# Fitting a minibinder to a DUF1579 protein

This site on a bacterial DUF1579 domain-containing protein mixes aromatic side chains with acids and amides, mostly on strands. A binder has to cover the rings without stranding the polar groups beside them. Every structure and effect on binding described here comes from computational prediction, not laboratory testing.

Target: MTTIRDLDRLTGTWTVTGGATGTVTYTWLDGGHFLVQHIDLHQNGQHVTGIEIIGHHRPFGAEQADPDVTSRFYGRDGETLDYVYDIDGDTLTIWGGHRGSPARYRADFDAEGTTLSGEWVWPGGSYRATQTRVR

Starting binder, 83 residues: MSYVKIERVGNYLVIWTPVFHGYAATVISISSEDDEVDEEELEELQEALRRRGAFVSYIQFESLEDVLDWYYENYYEEYYRRR

Folding the sequences together gives this model.
Amino acid sequence: MTTIRDLDRLTGTWTVTGGATGTVTYTWLDGGHFLVQHIDLHQNGQHVTGIEIIGHHRPFGAEQADPDVTSRFYGRDGETLDYVYDIDGDTLTIWGGHRGSPARYRADFDAEGTTLSGEWVWPGGSYRATQTRVR
Amino acid sequence: MSYVKIERVGNYLVIWTPVFHGYAATVISISSEDDEVDEEELEELQEALRRRGAFVSYIQFESLEDVLDWYYENYYEEYYRRR
Repeated sequence: MTTIRDLDRLTGTWTVTGGATGTVTYTWLDGGHFLVQHIDLHQNGQHVTGIEIIGHHRPFGAEQADPDVTSRFYGRDGETLDYVYDIDGDTLTIWGGHRGSPARYRADFDAEGTTLSGEWVWPGGSYRATQTRVR
Repeated sequence: MSYVKIERVGNYLVIWTPVFHGYAATVISISSEDDEVDEEELEELQEALRRRGAFVSYIQFESLEDVLDWYYENYYEEYYRRR
């Protein structure tokens, strides 16, 4: 079962190539409950910037945090998108919207943890996106 | 909650689904060998979707039944979530 601590291997800055190009940076929010991804990408002729907050969310009134690692992206144009993260060994899976979504990213870390090579797929299409650690 | 949005545009269906950090748009037509799709109209639609920032793909089916079979096989979890 994936916890937010299993995503510590994402921390730092990555150059993205493939179907999207640019830079993403993951940092821990103080307290260790959330990773914050800062996005500065170009894809499909658009400059996409924003943040994504990843972790075990506990909204007001909930007795326990969600056991799934989920996220919400907040884009410069007000776009708000939800995801679920899963890690199994060296394989990262990100589901668009919910666990088991037909739209999902799957990528493998290399042995050094410096390259994350993968692909978004959905019914009818796909694109590859590779992240290469800068620091 | 539904993570798939279906839109009708003329004689096409467009299925929207979230990917990073935006959307994929799958354009679907129903046409046969004797009733070919209008290629200029299709290209105009695909370009319009790309200008909205989507990753665009296209699938042609010969019947509505084929579309429904394909949709069930690929999106069955969305079907159950609507209950």

Binder residues V19, F20 and H21 lead from a strand into a loop, reaching target W120, Y83 and E52, while F55 lies against target W122 and Y127. Residues belong to the binder unless marked as the target's. Each variant is made from the reference, the best design so far, and compared with it.

## R50Y, S57E, N74M and R81Y

Taken together, these changes are predicted to disfavor binding strongly. No reliable pose emerges. In the reference, S57 hydrogen-bonds to target W122 and the target G124 backbone, a niche that may not suit a longer, charged glutamate, though any of the four could be responsible.

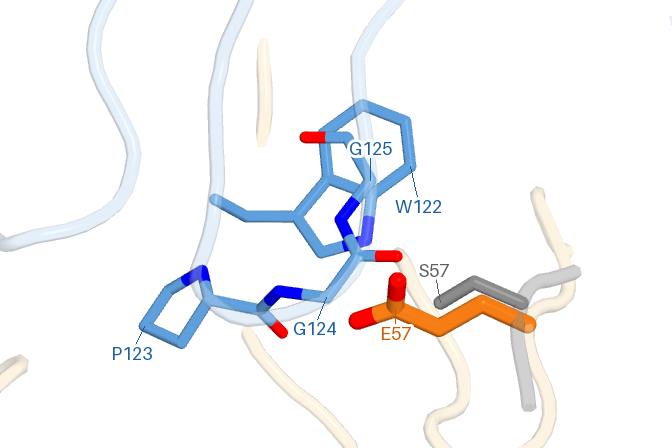
S57E laid onto the reference pose near target W122 and G124, with the old side chain gray, the new one orange and target residues blue. Dashes in these pictures mark polar contacts in a single prediction; the discussion ignores those that don't recur across predictions.

## G22P, A54D, I59L and Y75M

This set seems to hurt predicted binding badly, leaving the binder's placement uncertain. Proline may restrict the loop at G22, and methionine removes the ring that Y75 rests against target P102 and P123.

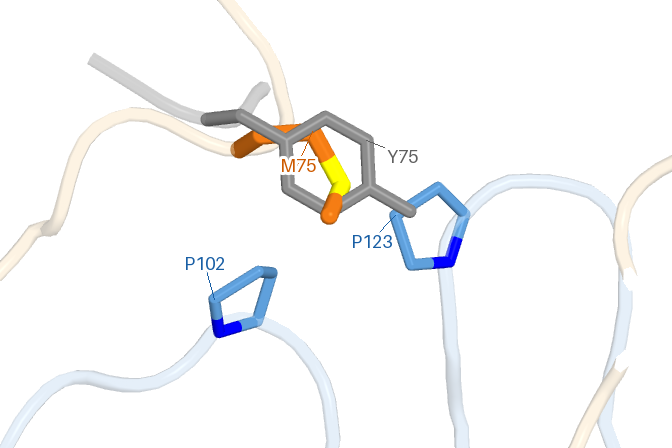
Y75M beside target P102 and P123.

## T17Q and F20G

Modelled against the target, this variant gains affinity and becomes the reference. Q17 keeps threonine's contact with target W122 but not target A103. Position 20 gives up its packing against target E52, Y83, I94 and W120, and its backbone now bonds to target Y83, replacing V19 there, instead of target Q43 and Y127. Y23 and T26 also lose hydrogen bonds. Glycine may let the loop settle with less strain, but the contacts alone do not explain the gain, and Q17 may contribute.

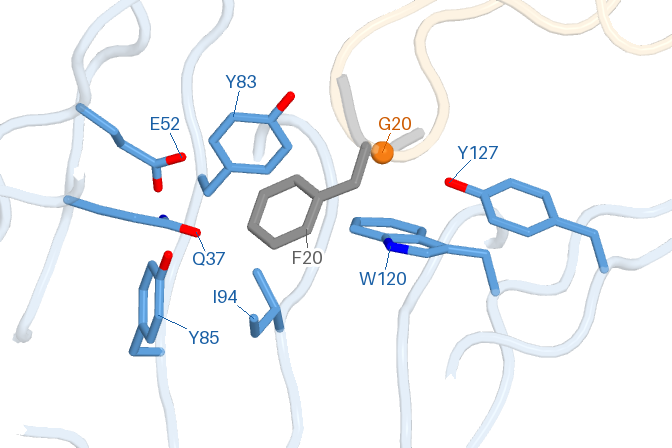
F20G among target E52, Y83, I94, W120 and Y127.

## M1L, I59M, Y75M and E78Q

These substitutions sharply reduce computed affinity. M75 reaches target P123 but loses target P102, the binder shifts, and P18 leaves target L81. Aromatic rings stack well on proline, so the missing tyrosine is a plausible cause.

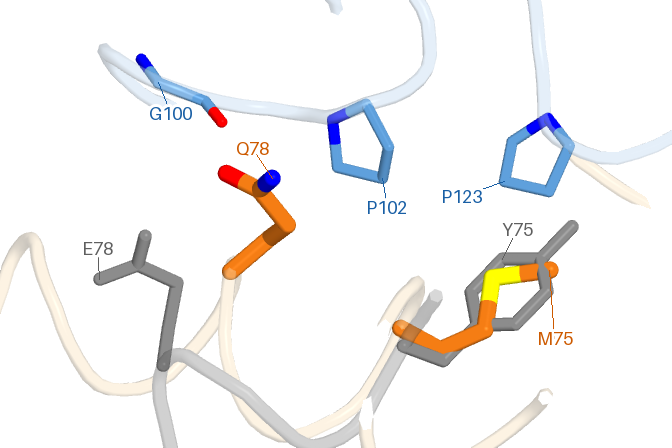
Y75M and E78Q with target G100, P102 and P123.

## Q17D, G20Q, A24F and F55P

As a group, these changes appear to disfavor modelled binding heavily, with no dependable pose. Proline removes the broad contact of F55 and suits a strand poorly, while phenylalanine may be too bulky where A24 meets target W122.

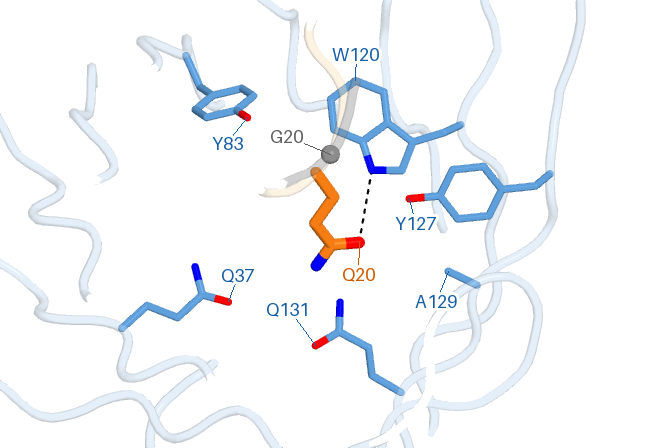
G20Q near target Q37, Y83, W120 and Y127.

## Q60N and D66E

This pair seems neutral for predicted binding and is not kept. Both changes preserve side-chain chemistry, and neither position steadily touches the target before or after.

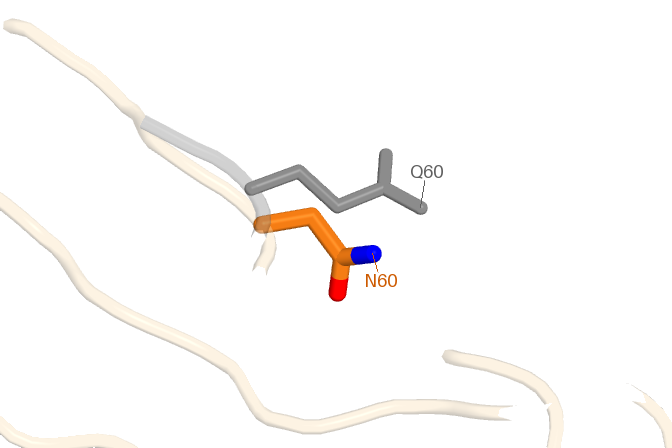
Q60N, with no target residue close enough to draw.

## M1E, R51A, F55M and N74Y

This variant shows a large loss in computed affinity. M55 retains target N44, W122 and Y127 but misses target G19 and Q43. Position 51 loses its backbone bond to target Q46, and position 1 leaves target H98. Y74 reaches target P102 and P123, but apparently displaces Y75 from the latter.

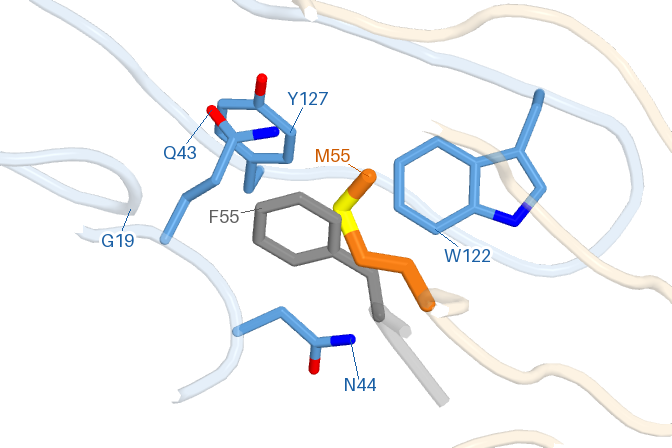
F55M with target G19, Q43, N44, W122 and Y127.

## Y3F and T26A

These substitutions reduce predicted affinity. F3 extends tyrosine's contact with target H98 to target G96, G97 and A103, and position 26 only grazes the target either way. The contacts do not explain the loss, though alanine may support the strand less well than threonine.

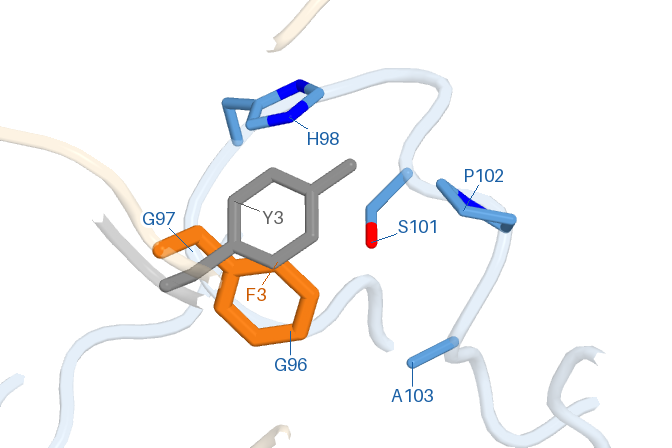
Y3F beside target G96, G97, H98 and A103.

## Y3F, Q17F, G20P and H21F

Together, these changes are expected to disfavor binding greatly, and no convincing complex forms. Phenylalanine cannot replace the hydrogen bond from H21 to target E52, and proline may distort the backbone through which G20 bonds to target Y83.

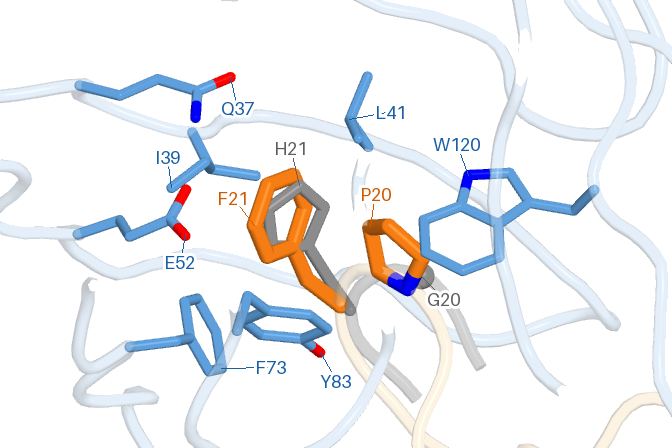
H21F and G20P among target I39, E52, F73 and Y83.

## P18K and F55L

This pair seems to hurt modelled binding. K18 keeps proline's contact with target L81 and adds a salt bridge to target E79, while Y23 trades packing on the former for a hydrogen bond to the latter. L55, like methionine, misses target G19 and Q43, which may outweigh the polar gains.

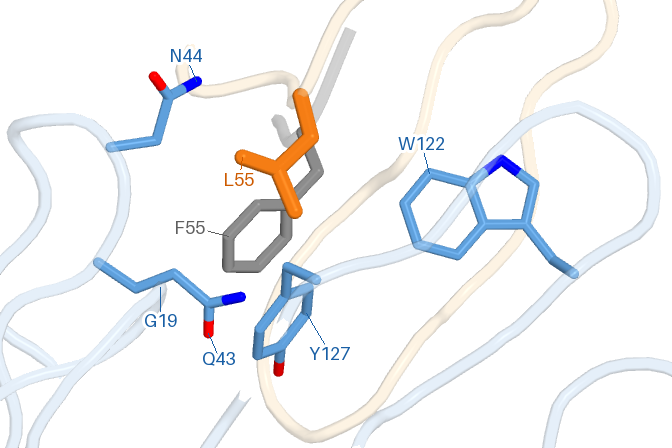
F55L with target G19, Q43, N44, W122 and Y127.

## M1L and R52H

This variant shows essentially no change in computed affinity, so the reference stays. Position 1 lets go of target H98, position 52 still just brushes target Q46, and T26 regains its bond to the target P123 backbone. The methionine contact looks dispensable.

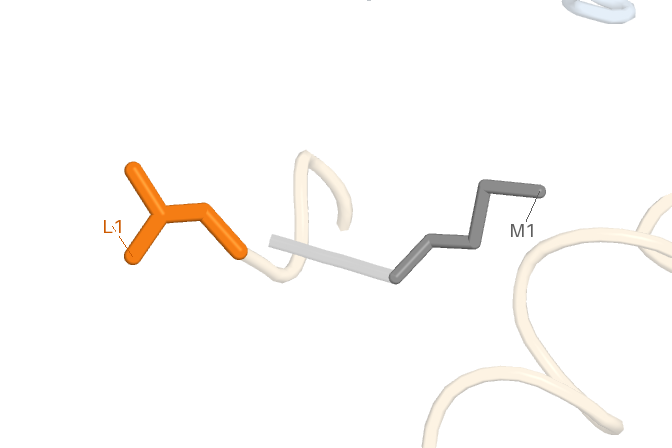
M1L, with the old binder laid onto the new pose and no target residue near enough to draw.

## V19L and H21W

These substitutions lower predicted affinity. L19 preserves valine's aromatic contacts and takes over the backbone bond to target Y83 from G20. W21 abandons histidine's partners, target I39, F73 and E52, for a patch including target V16, V24 and L41. The indole may be too large for histidine's niche.

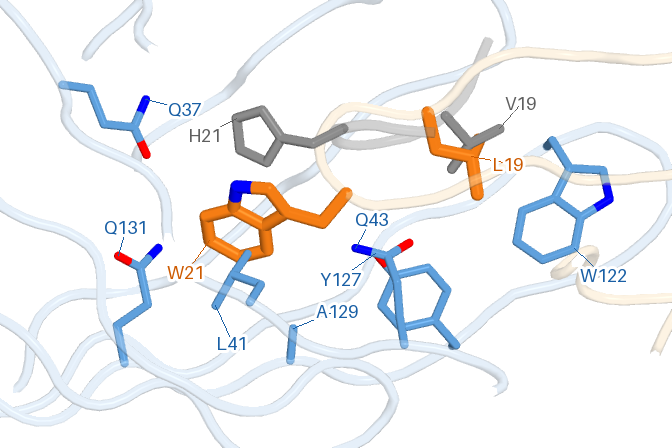
H21W and V19L near target L41, Q43, W122 and Y127.

## G20F, H21F, T26Q and G53T

In combination, these changes appear strongly unfavorable for computed binding, and the pose is unresolved. The starting design accommodates F20, so suspicion falls more on losing the H21 bond to target E52, or on constraining the loop where G53 bonds to target N44.

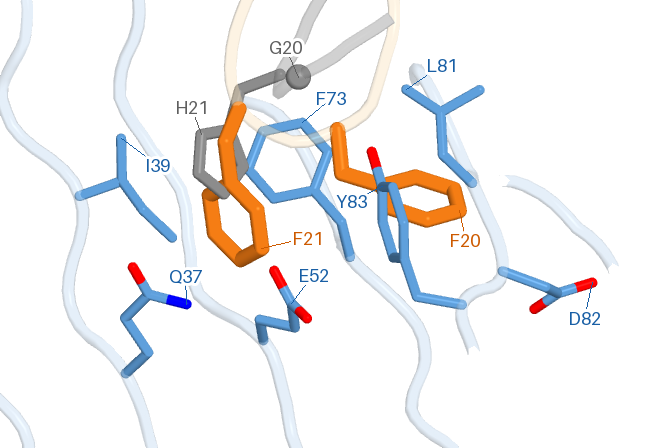
H21F and G20F laid onto the reference pose near target I39, E52, F73 and Y83.

## F55Y and N74P

This pair seems to hurt predicted binding severely. Even tyrosine at 55 loses target G19 and Q43. Both P74 and Y75 come away from target P123, suggesting that proline disturbs the helix end, so the added hydroxyl cannot take sole blame.

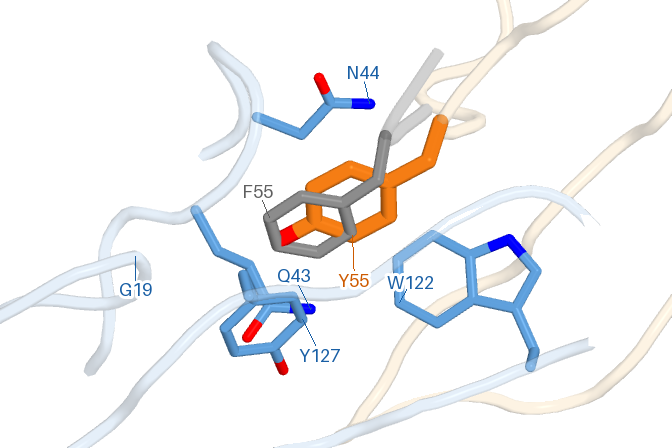
F55Y with target G19, Q43, N44, W122 and Y127.

## P18E, R50P, F55L and Y75G

Modelled against the target, this variant suffers a large loss in affinity, with no trustworthy placement. Two interface rings disappear, proline enters a helix, and E18 may repel target E79; their effects cannot be separated.

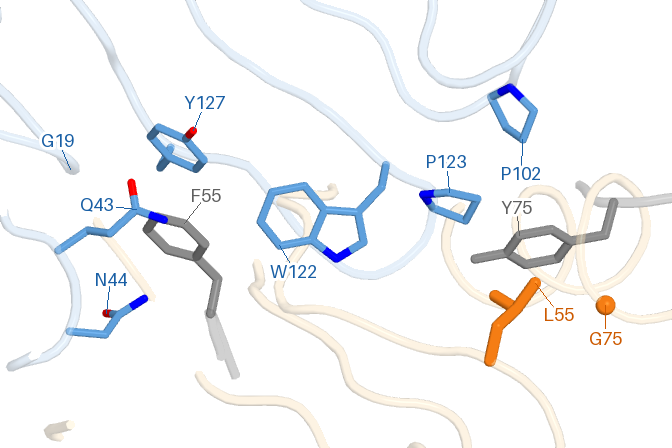
F55L and Y75G laid onto the reference pose near target Q43, P102, W122 and P123.

## K5R, I30V, Q46K and L49T

These substitutions enhance predicted affinity and are carried into the new reference. None of the positions holds a steady target contact before or after. Elsewhere, P18 gains target G96, T26 bonds to the target P123 backbone and S57 to target W122, while G53 loses its bond to target N44. A subtle adjustment of the fold may be responsible.

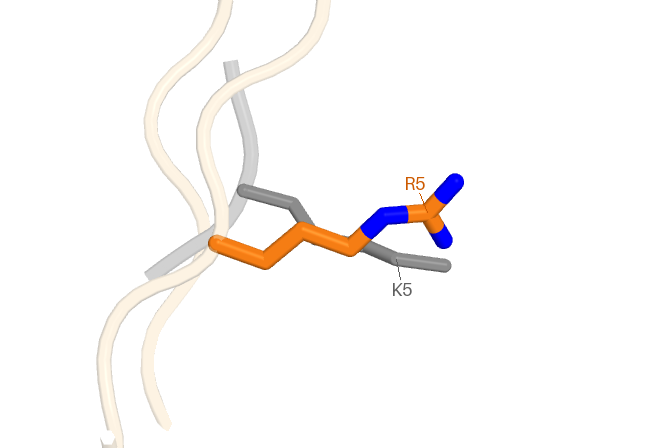
K5R, with no target residue within drawing range.

## E62D and D66E

Taken together, these changes appear neutral for computed binding and are not retained. Each swaps one acid for another at a position that remains without steady target contact.

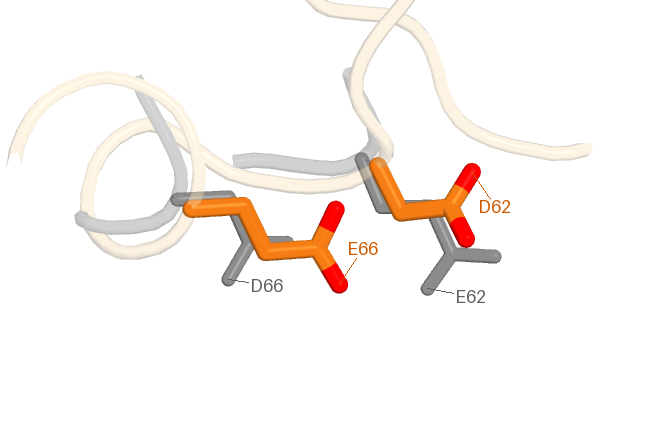
E62D and D66E, with no target residue close enough to show.

## What this target wants

The best design overall adds K5R, T17Q, F20G, I30V, Q46K and L49T to the start, and its interface is confidently predicted.

Final binder: MSYVRIERVGNYLVIWQPVGHGYAATVISVSSEDDEVDEEELEELKEATRRRGAFVSYIQFESLEDVLDWYYENYYEEYYRRR

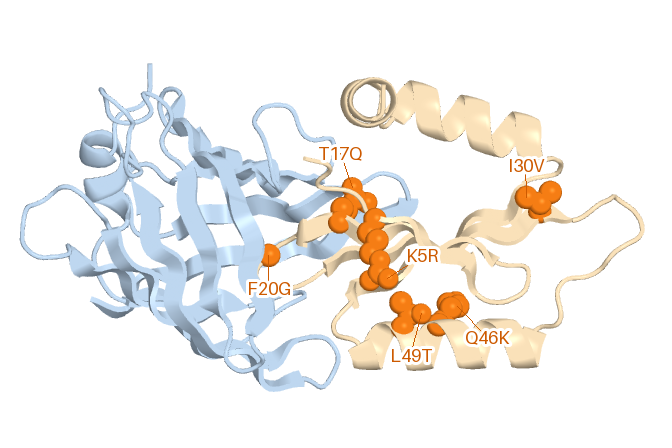
The final complex, with the target pale blue, the binder pale orange and side chains that differ from the start as orange spheres.

The predictions favor a compact central loop: valine at 19 against target W120 and W122, glycine at 20 bonding to target Y83, and histidine at 21, which both packs against target I39 and F73 and bonds to target E52. They favor phenylalanine at 55, the only residue tried there that is seen to reach target G19 and Q43. Small hydroxyl side chains at 26 and 57 suit the backbone of target P123 and G124, while N74 and an aromatic Y75 together cover target P102 and P123.

The predictions argue against larger or nonpolar rings at 21, replacing F55 or Y75, and new prolines in the binding loop, strands or helices. Added contacts alone do not ensure a predicted gain, and changes away from the interface can matter. Because every variant combines changes, each positional preference remains an inference.